The starting design was a 116-residue nanobody set against a class-III family aminotransferase from Mycobacterium, or possibly one domain of it.

Target: MIEADGLIARAAEYGRYLRARLDELAAEFPGLVLDVRGRGLMCAFSLPTTTDRDELIRRLWQRRVIVLPSGSDSVRFRPALTVSRAEIDEAAEAVRHAVEDLA

Starting nanobody: QVQLVESGGGLVRTGGSLRLSCAASGSISNIIAMKWYRQAPGLQREWIATIRTKYGPAYASSVEGRFTGSRENEETVYLYLNNLEPEDTAVYYCEVAFRGSRERYWGQGTQVTVSS

In silico complex, binder last:
């Protein structure tokens, strides 16, 4: 079994899945979810201001989703290589709710 | 069942200004944002501004610095169009969304025509 190659391929696939969920949010909330980007599971996006970014992080932590600050206005995800599709869906929904609160 | 009425469009010369308004009525509780879009003939609708309740507005780069949005109350927003150019000619639409819903509601639009 090629466990390491399988995890790398899976991370790329699930990274594209996470990216697609974030792209959907950018379309749903134009002007709020900006500059969706990423490599594998390392996805990021920006908000209009540092205040928006800090508030998003706080609201996500309240929903048990940990994202990290990146630069002045961005957040980044750092899921484990073993993250499940269900966990990605749960995180994306938490982001959706948190962004609704900023709208 | 929400109704949106855009108004304030008209014919102006290049460099002119207009104020558009959007009024929502009906079941308006839980409105999270009111947005402005425009659609020029033969083109797709273009997002131009998002007017929020608690935070400042956001703008598309194509209109930033020329258009200013404001919120009068929970059901009424304005869009001030300044330094208008012929390419700003379009039907301008307001859209509302509600917390927890992916359903979108649109008005009939208001025509803005900018002549040279």
């Amino acid at each position: 079994m090629i466990e390491a190659d399988g995890l790398i391929a899976r991370a790329a696939e699930y990274g594209r899945y996470l990216r697609a969920r974030l792209d959907e949010l950018a379309a749903e909330f134009p002007g709020l979810v900006l500059d969706v980007r990423g490599r594998g599971l390392m996805c990021a996006f920006s908000l209009p201001t540092t205040t928006d970014r800090d508030e998003l992080i706080r609201r996500l932590w309240q929903r048990r989703v940990i994202v990290l600050p990146s630069g002045s206005d961005s957040v980044r995800f750092r899921p484990a290589l073993t993250v499940s599709r269900a966990e990605i869906d749960e995180a994306a929904e938490a982001v959706r709710h948190a962004v609704e609160d900023l709208a | 069942q929400v109704q949106l009425v855009e108004s304030g469009g008209g014919l102006v010369r290049t460099g002119g200004s207009l104020r558009l308004s959007c009024a929502a009525s009906g079941s308006i509780s839980n409105i999270i944002a009111m947005k402005w879009y425009r659609q020029a003939p033969g083109l797709q609708r273009e997002w131009i501004a998002t007017i929020r309740t608690k935070y400042g507005p956001a703008y598309a780069s194509s209109v930033e610095g020329r258009f200013t949005g404001s919120r009068e109350n929970e059901e009424t927003v304005y869009l001030y169009l300044n330094n208008l150019e012929p390419e700003d000619t379009a039907v301008y639409y307001c859209e509302v969304a509600f917390r927890g819903s992916r359903e979108r509601y649109w008005g009939q639009g208001t025509q803005v025509t900018v002549s040279s």

Numbering runs sequentially along each chain, with no antibody scheme. All structures and binding outcomes here were computed, not measured.

The binder's Lys35 (CDR1), Trp47 (framework), Thr50 and Ala58 (CDR2) gathered around the target's Glu28–Gly31 stretch. Its Ile32, Ala33, Arg52 and Tyr55 met the end of the target chain, Glu100–Ala103, and Arg52 also paired with target Asp52. CDR3 lay along the target's last helix, forming salt bridges through Arg99 and Arg102. Each trial mutated the template, meaning the best binder so far, and was compared with it.

In trial 1, predicted binding after Y55F+G100A deteriorated sharply. In the template, Tyr55 had rested on target Leu102 and the Gly100 backbone had hydrogen-bonded to target Glu100. The variant could not be placed reliably, so the lost hydroxyl and the stiffer CDR3 backbone both remained suspects.

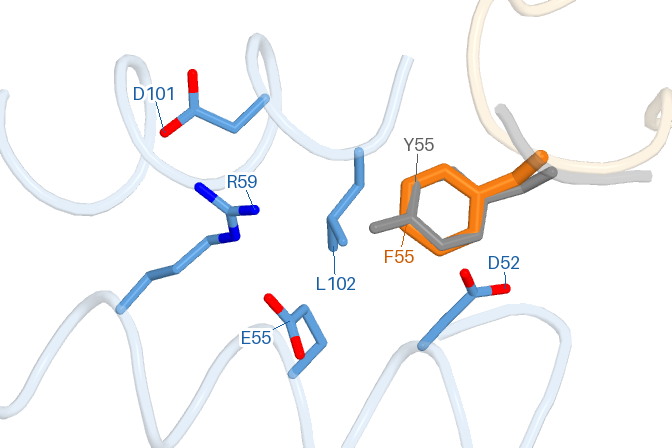
Y55F near target Asp52 and Leu102, with the old side chain gray, the new one orange and target residues blue, as in all close-ups. Dashes in these pictures mark polar contacts in a single prediction; the description keeps to bonds found in a majority of the models.

In trial 2, the binder carrying F98I+R104F showed a large predicted loss of affinity. These CDR3 residues had only grazed target Glu100 and Glu28, respectively. Such light contacts did not explain why the variant found no dependable pose.

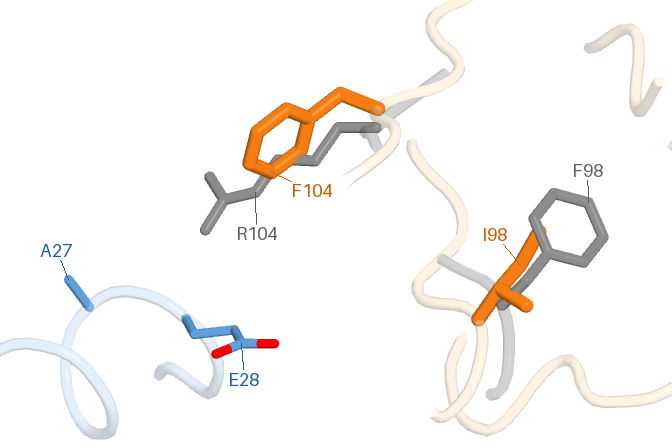
F98I+R104F laid onto the template's pose, near target Ala27 and Glu28.

In trial 3, modelled binding under A33V+K35F was greatly improved, and this became the template. Val33 kept the contact with target Ala103. Phe35 gave up lysine's hydrogen bond to the target Glu28 backbone but lay against target Phe29 and Pro30, a nonpolar patch that plausibly suits a ring. Binder Arg104 took over the backbone bond, and Thr50 reached target Leu32.

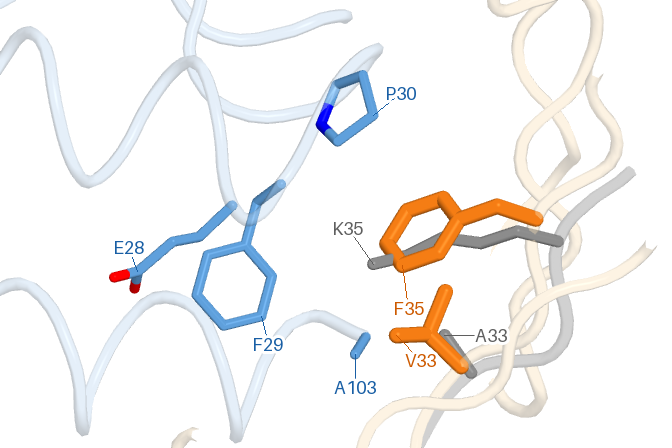
A33V+K35F with target Glu28, Phe29, Pro30 and Ala103.

The short version for trial 4, T50L+Y55M, was that predicted binding fell. Leu50 touched target Gly31 and Leu32 but had no hydroxyl to replace threonine's hydrogen bond to the target Pro30 backbone. Met55 stayed on target Leu102, while binder Arg52 lost its bond to that residue's backbone. The added nonpolar contact apparently did not repay these losses.

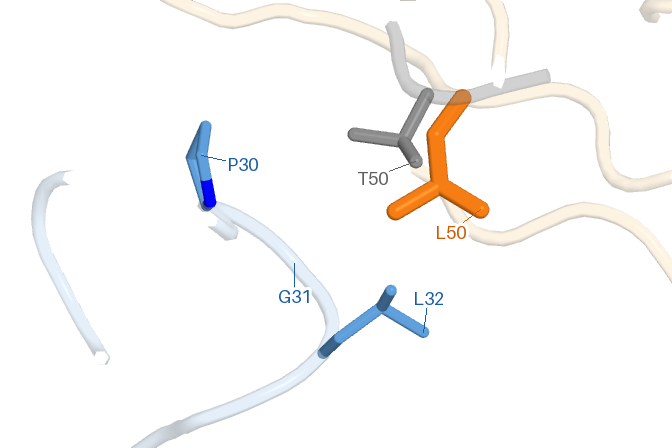
T50L with target Pro30, Gly31 and Leu32.

For trial 5, T50F+R52M, the computed change in binding was a steep decrease, with no credible pose. The pair removed the groups that had bonded to the target's Pro30 and Leu102 backbones, along with the charge that had paired with target Asp52.

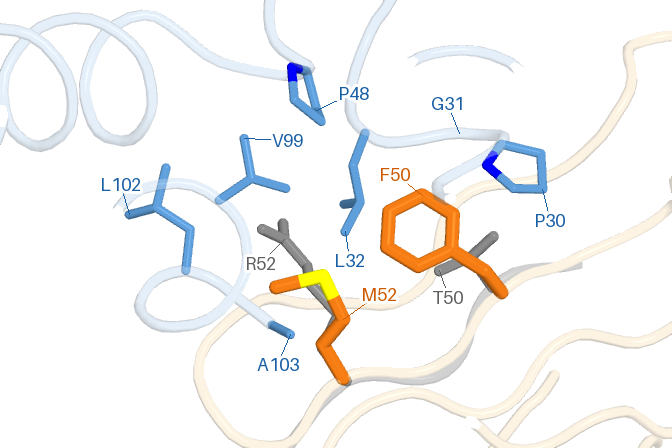
T50F+R52M laid onto the template's pose, near target Pro30, Leu32 and Leu102.

Trial 6 modelled I32H+R52V, which appeared to impair binding severely. His32 hydrogen-bonded to the target Glu100 backbone, but the short Val52 lost steady contact altogether. Binder Lys54 picked up arginine's links to target Asp52 and Leu102, seemingly without making up for it, and binder Arg102 lost its salt bridge to target Glu28.

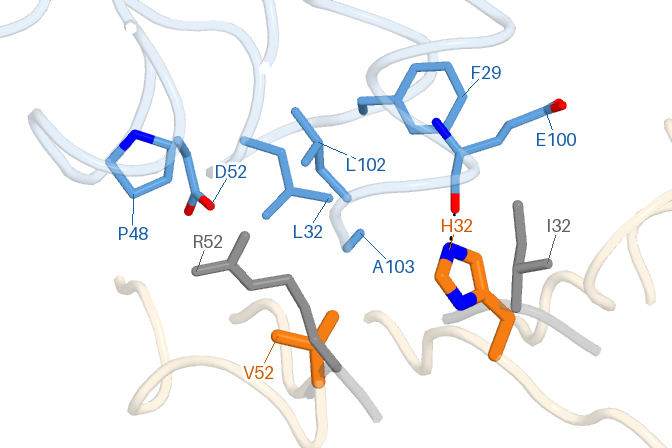
I32H+R52V with target Asp52, Glu100, Leu102 and Ala103.

In trial 7, predicted binding after Y55L+R99S deteriorated. Leu55 only brushed target Leu102, where tyrosine had packed, and Ser99 could not keep arginine's salt bridge to target Asp101. Binder Arg52 also lost its backbone bond, so several weakened links may have contributed.

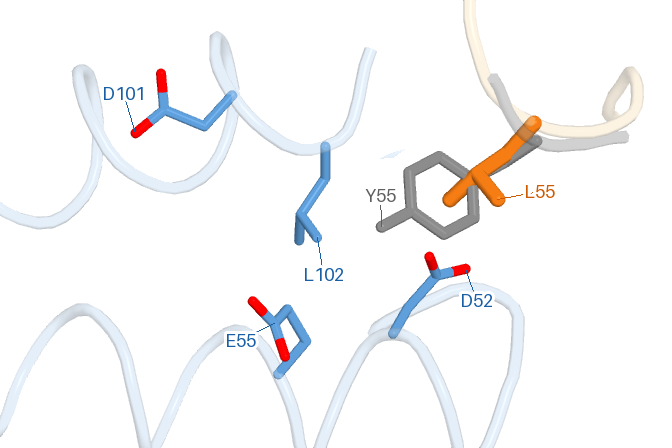
Y55L with target Asp52, Asp101 and Leu102.

In trial 8, the binder carrying F35K+Y55G showed a predicted loss of affinity. Lys35 regained its bond to the target Glu28 backbone but left target Phe29, and Gly55 had no side chain to offer target Leu102. Binder Ile32 and Val33 both came away from target Ala103, suggesting looser CDR1 packing.

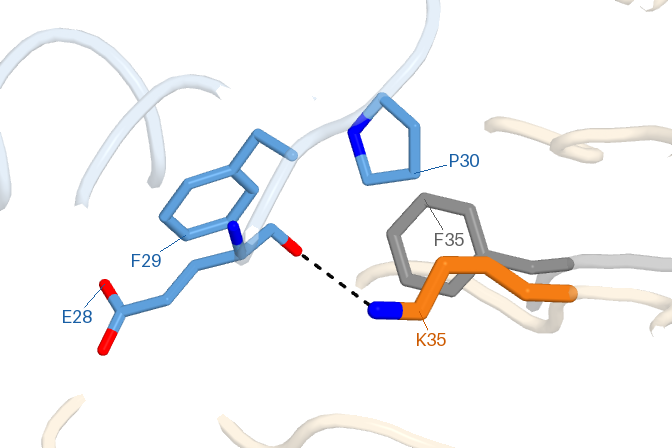
F35K with target Glu28, Phe29 and Pro30.

In trial 9, modelled binding under F35K+Y55R was impaired. Arg55 looked well suited, pairing with target Asp52 and bonding to the target Leu102 backbone. Yet Lys35 again lacked the Phe29 contact on the target. Two setbacks with very different residues at 55 pointed toward the shared loss of Phe35.

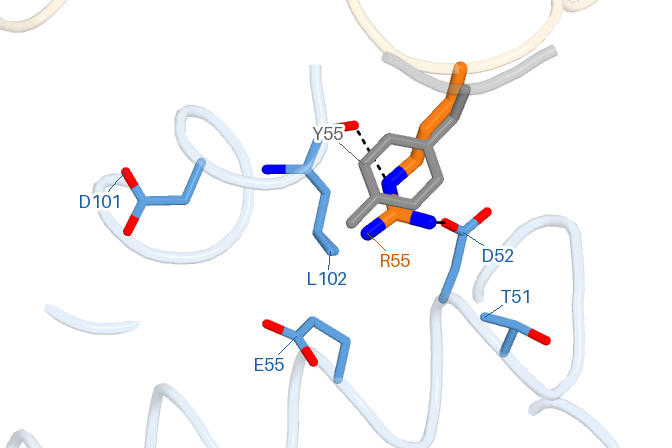
Y55R with target Asp52, Glu55 and Leu102.

The short version for trial 10, T50V+Y55I, was much weaker predicted binding. Valine has threonine's shape without the hydroxyl, and it traded the bond to target Pro30 and contact with target Leu32 for contact with target Gly31. Ile55 left target Leu102, as did the hydrogen bond from binder Arg52. Shape alone seemed insufficient at 50, though the second mutation clouded that reading.

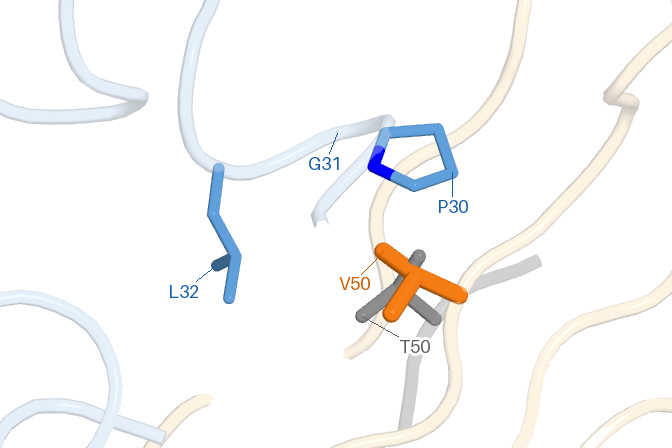
T50V with target Pro30, Gly31 and Leu32.

For trial 11, Y55G+A58Q, the computed change in binding was an increase, and this became the template. The longer Gln58 kept alanine's contact with target Gly31 and extended to target Pro48. Gly55 made no steady contact, but binder Lys54 settled against target Leu102 and Ala103, bonding backbone to backbone with the latter. Glycine may have let CDR2 sit closer, and it was evidently tolerable with Phe35 and Gln58 present.

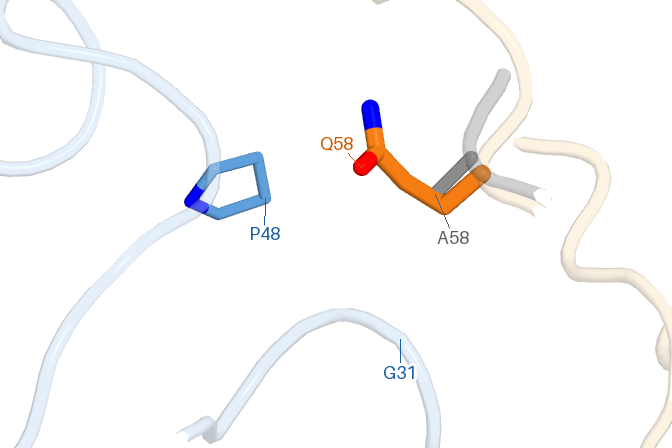
A58Q with target Gly31 and Pro48.

Trial 12 modelled I32V+R52K, which appeared to weaken binding greatly. Val32 still touched target Glu100, and Lys52 kept the salt bridge to target Asp52 but not the bond to the target Leu102 backbone. The pose shifted, and binder Lys54 lost contacts at the chain end. Arginine's branched tip may be needed to hold both partners at once.

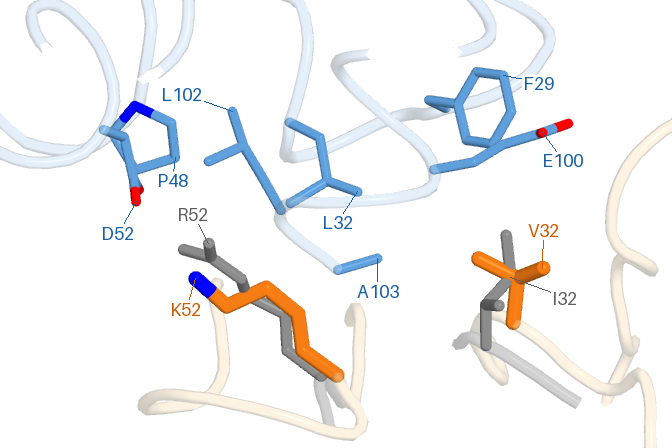
I32V+R52K with target Asp52, Glu100, Leu102 and Ala103.

In trial 13, predicted binding after I32F+V33A improved, giving a new template. Isoleucine had touched only target Glu100, whereas Phe32 also spanned target Phe29 and Ala103, plausibly filling the space between loop and chain end. Returning to Ala33 gave up only a faint contact. Binder Thr53 gained a backbone bond to target Ala103, while Arg99 exchanged its salt bridge for packing against target Glu100.

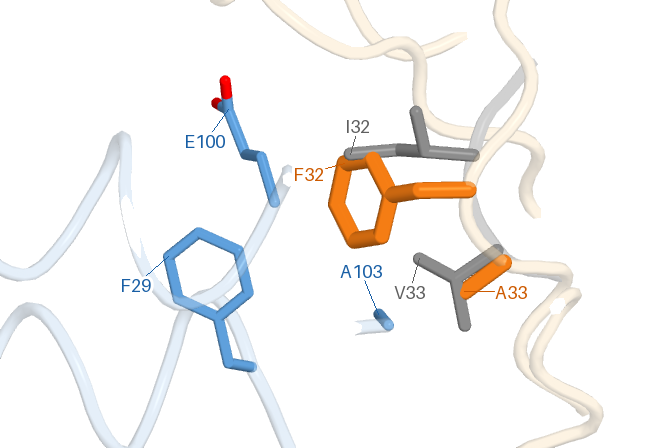
I32F+V33A with target Phe29, Glu100 and Ala103.

In trial 14, the binder carrying T50M+R52N showed a large predicted loss of affinity and could not be docked convincingly. Methionine lacked the hydroxyl that had bonded to target Pro30. Asparagine, though polar, was neutral and probably too short to link target Asp52 and Leu102.

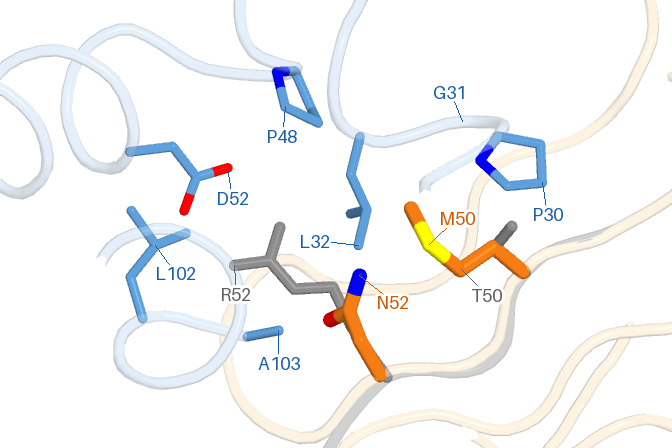
T50M+R52N laid onto the template's pose, near target Pro30, Asp52 and Leu102.

In trial 15, modelled binding under R52L+R102T was badly impaired. Leu52 preserved the packing against target Leu32 and Ala103 but neither of arginine's polar links. Thr102 in CDR3 removed a like-charge approach to target Arg96, but also the salt bridge to target Glu93. Packing alone apparently could not replace the lost charge pairs.

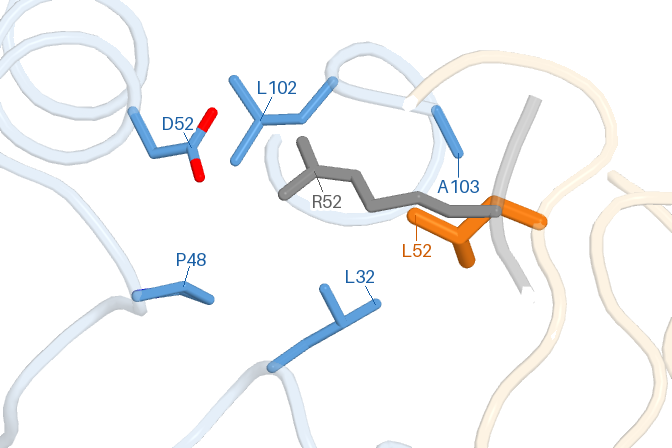
R52L with target Leu32, Asp52, Leu102 and Ala103.

The short version for trial 16, T50L+R104I, was far poorer predicted binding. Leu50 stayed against target Leu32 without bonding to target Pro30, and Ile104 lost arginine's bond to the target Glu28 backbone. Binder Phe35 also slipped off target Phe29, suggesting that these polar anchors had helped seat the ring.

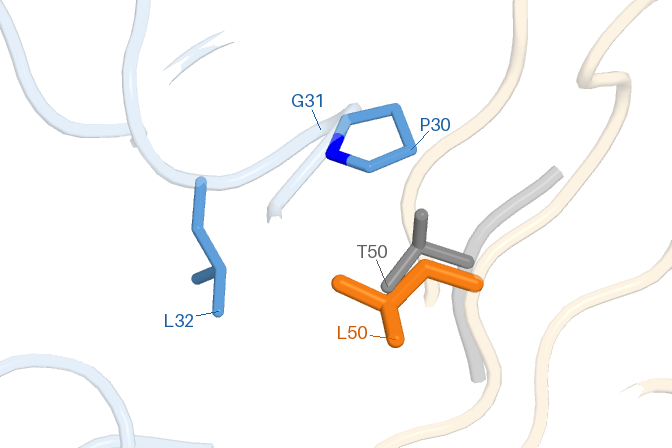
T50L with target Pro30, Gly31 and Leu32.

For trial 17, F35R+K54R, the computed change in binding was a large decrease. Like lysine before it, Arg35 bonded to the target Glu28 backbone and missed target Phe29. Arg54 remained near the like-charged target Arg59 and lost lysine's packing against target Leu102. Binder Arg52 and Thr53 also lost bonds to the chain end, so the damage seemed spread across the interface.

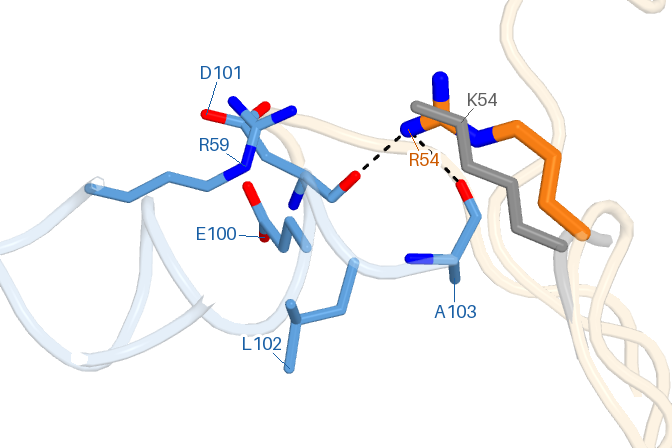
K54R with target Arg59, Asp101, Leu102 and Ala103.

Trial 18 modelled T50Q+R104K, which appeared to impair binding heavily. Lys104 kept the bond to the target Glu28 backbone. The longer Gln50 bonded to target Gly31 instead of Pro30 and left target Leu32, while binder Phe35 lost target Phe29. Polarity at 50 was probably not enough without threonine's short reach.

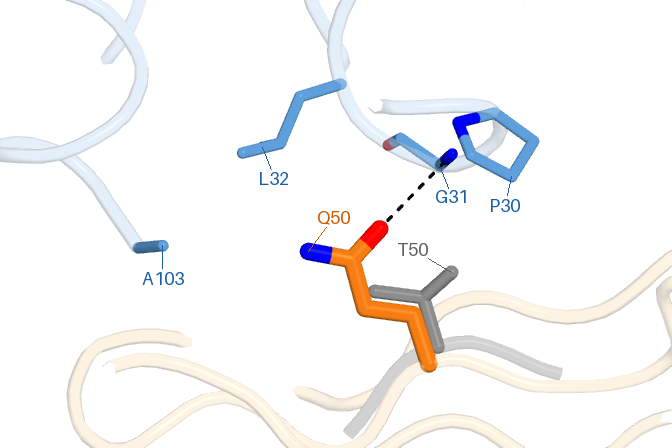
T50Q with target Pro30, Gly31 and Leu32.

In trial 19, predicted binding after F32Y+R99Y deteriorated sharply, leaving no trustworthy pose. Tyr32 added a hydroxyl to the ring lodged among target Phe29, Glu100 and Ala103, and Tyr99 replaced an arginine bonded to the target Glu100 backbone. Crowding was possible, but there were no contacts to confirm it.

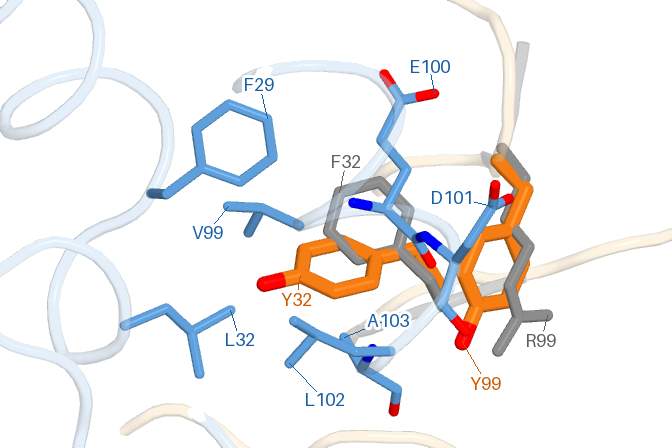
F32Y+R99Y laid onto the template's pose, near target Phe29, Glu100 and Ala103.

The best design was the template from trial 13, carrying I32F+K35F+Y55G+A58Q relative to the start. It was predicted to bind far better than the starting nanobody, with a confidently modelled interface.

Best design: QVQLVESGGGLVRTGGSLRLSCAASGSISNIFAMFWYRQAPGLQREWIATIRTKGGPQYASSVEGRFTGSRENEETVYLYLNNLEPEDTAVYYCEVAFRGSRERYWGQGTQVTVSS

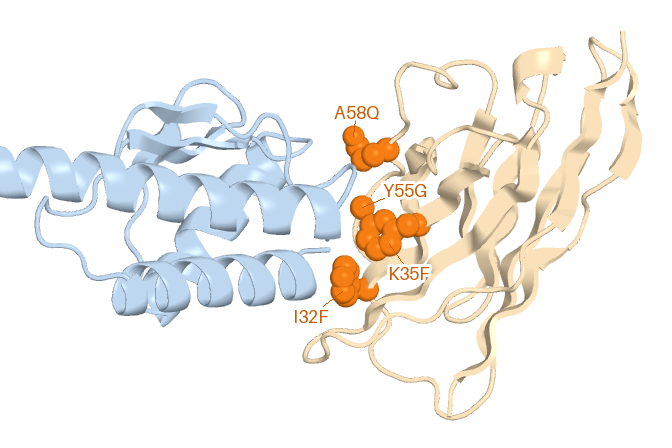
The whole final complex, with the target pale blue, the binder pale orange and side chains that differ from the start as orange spheres.

Because mutations came in pairs, single-position preferences remain inferences. The predictions favored a binder that grips both the target's Phe29–Leu32 loop and its Glu100–Ala103 chain end. They favored phenylalanine at binder positions 32 and 35, flanking target Phe29, alongside the untested Trp47. They also favored a small hydroxyl-bearing Thr50 for the target Pro30 backbone, and Arg52 to join target Asp52 with the Leu102 backbone. Every variant that replaced Thr50 or Arg52 fared worse.

Around that core, the models favored Gly55 together with a Gln58 long enough to reach target Pro48, leaving binder Thr53 and Lys54 against the chain end. They also favored keeping the CDR3 arginines at 99, 102 and 104, which met target Glu100, Glu93 and Glu28, respectively. The changes they argued against were a positive charge at 35, nonpolar or longer side chains at 50, and substitutes at 52 that supply only arginine's charge or only its packing.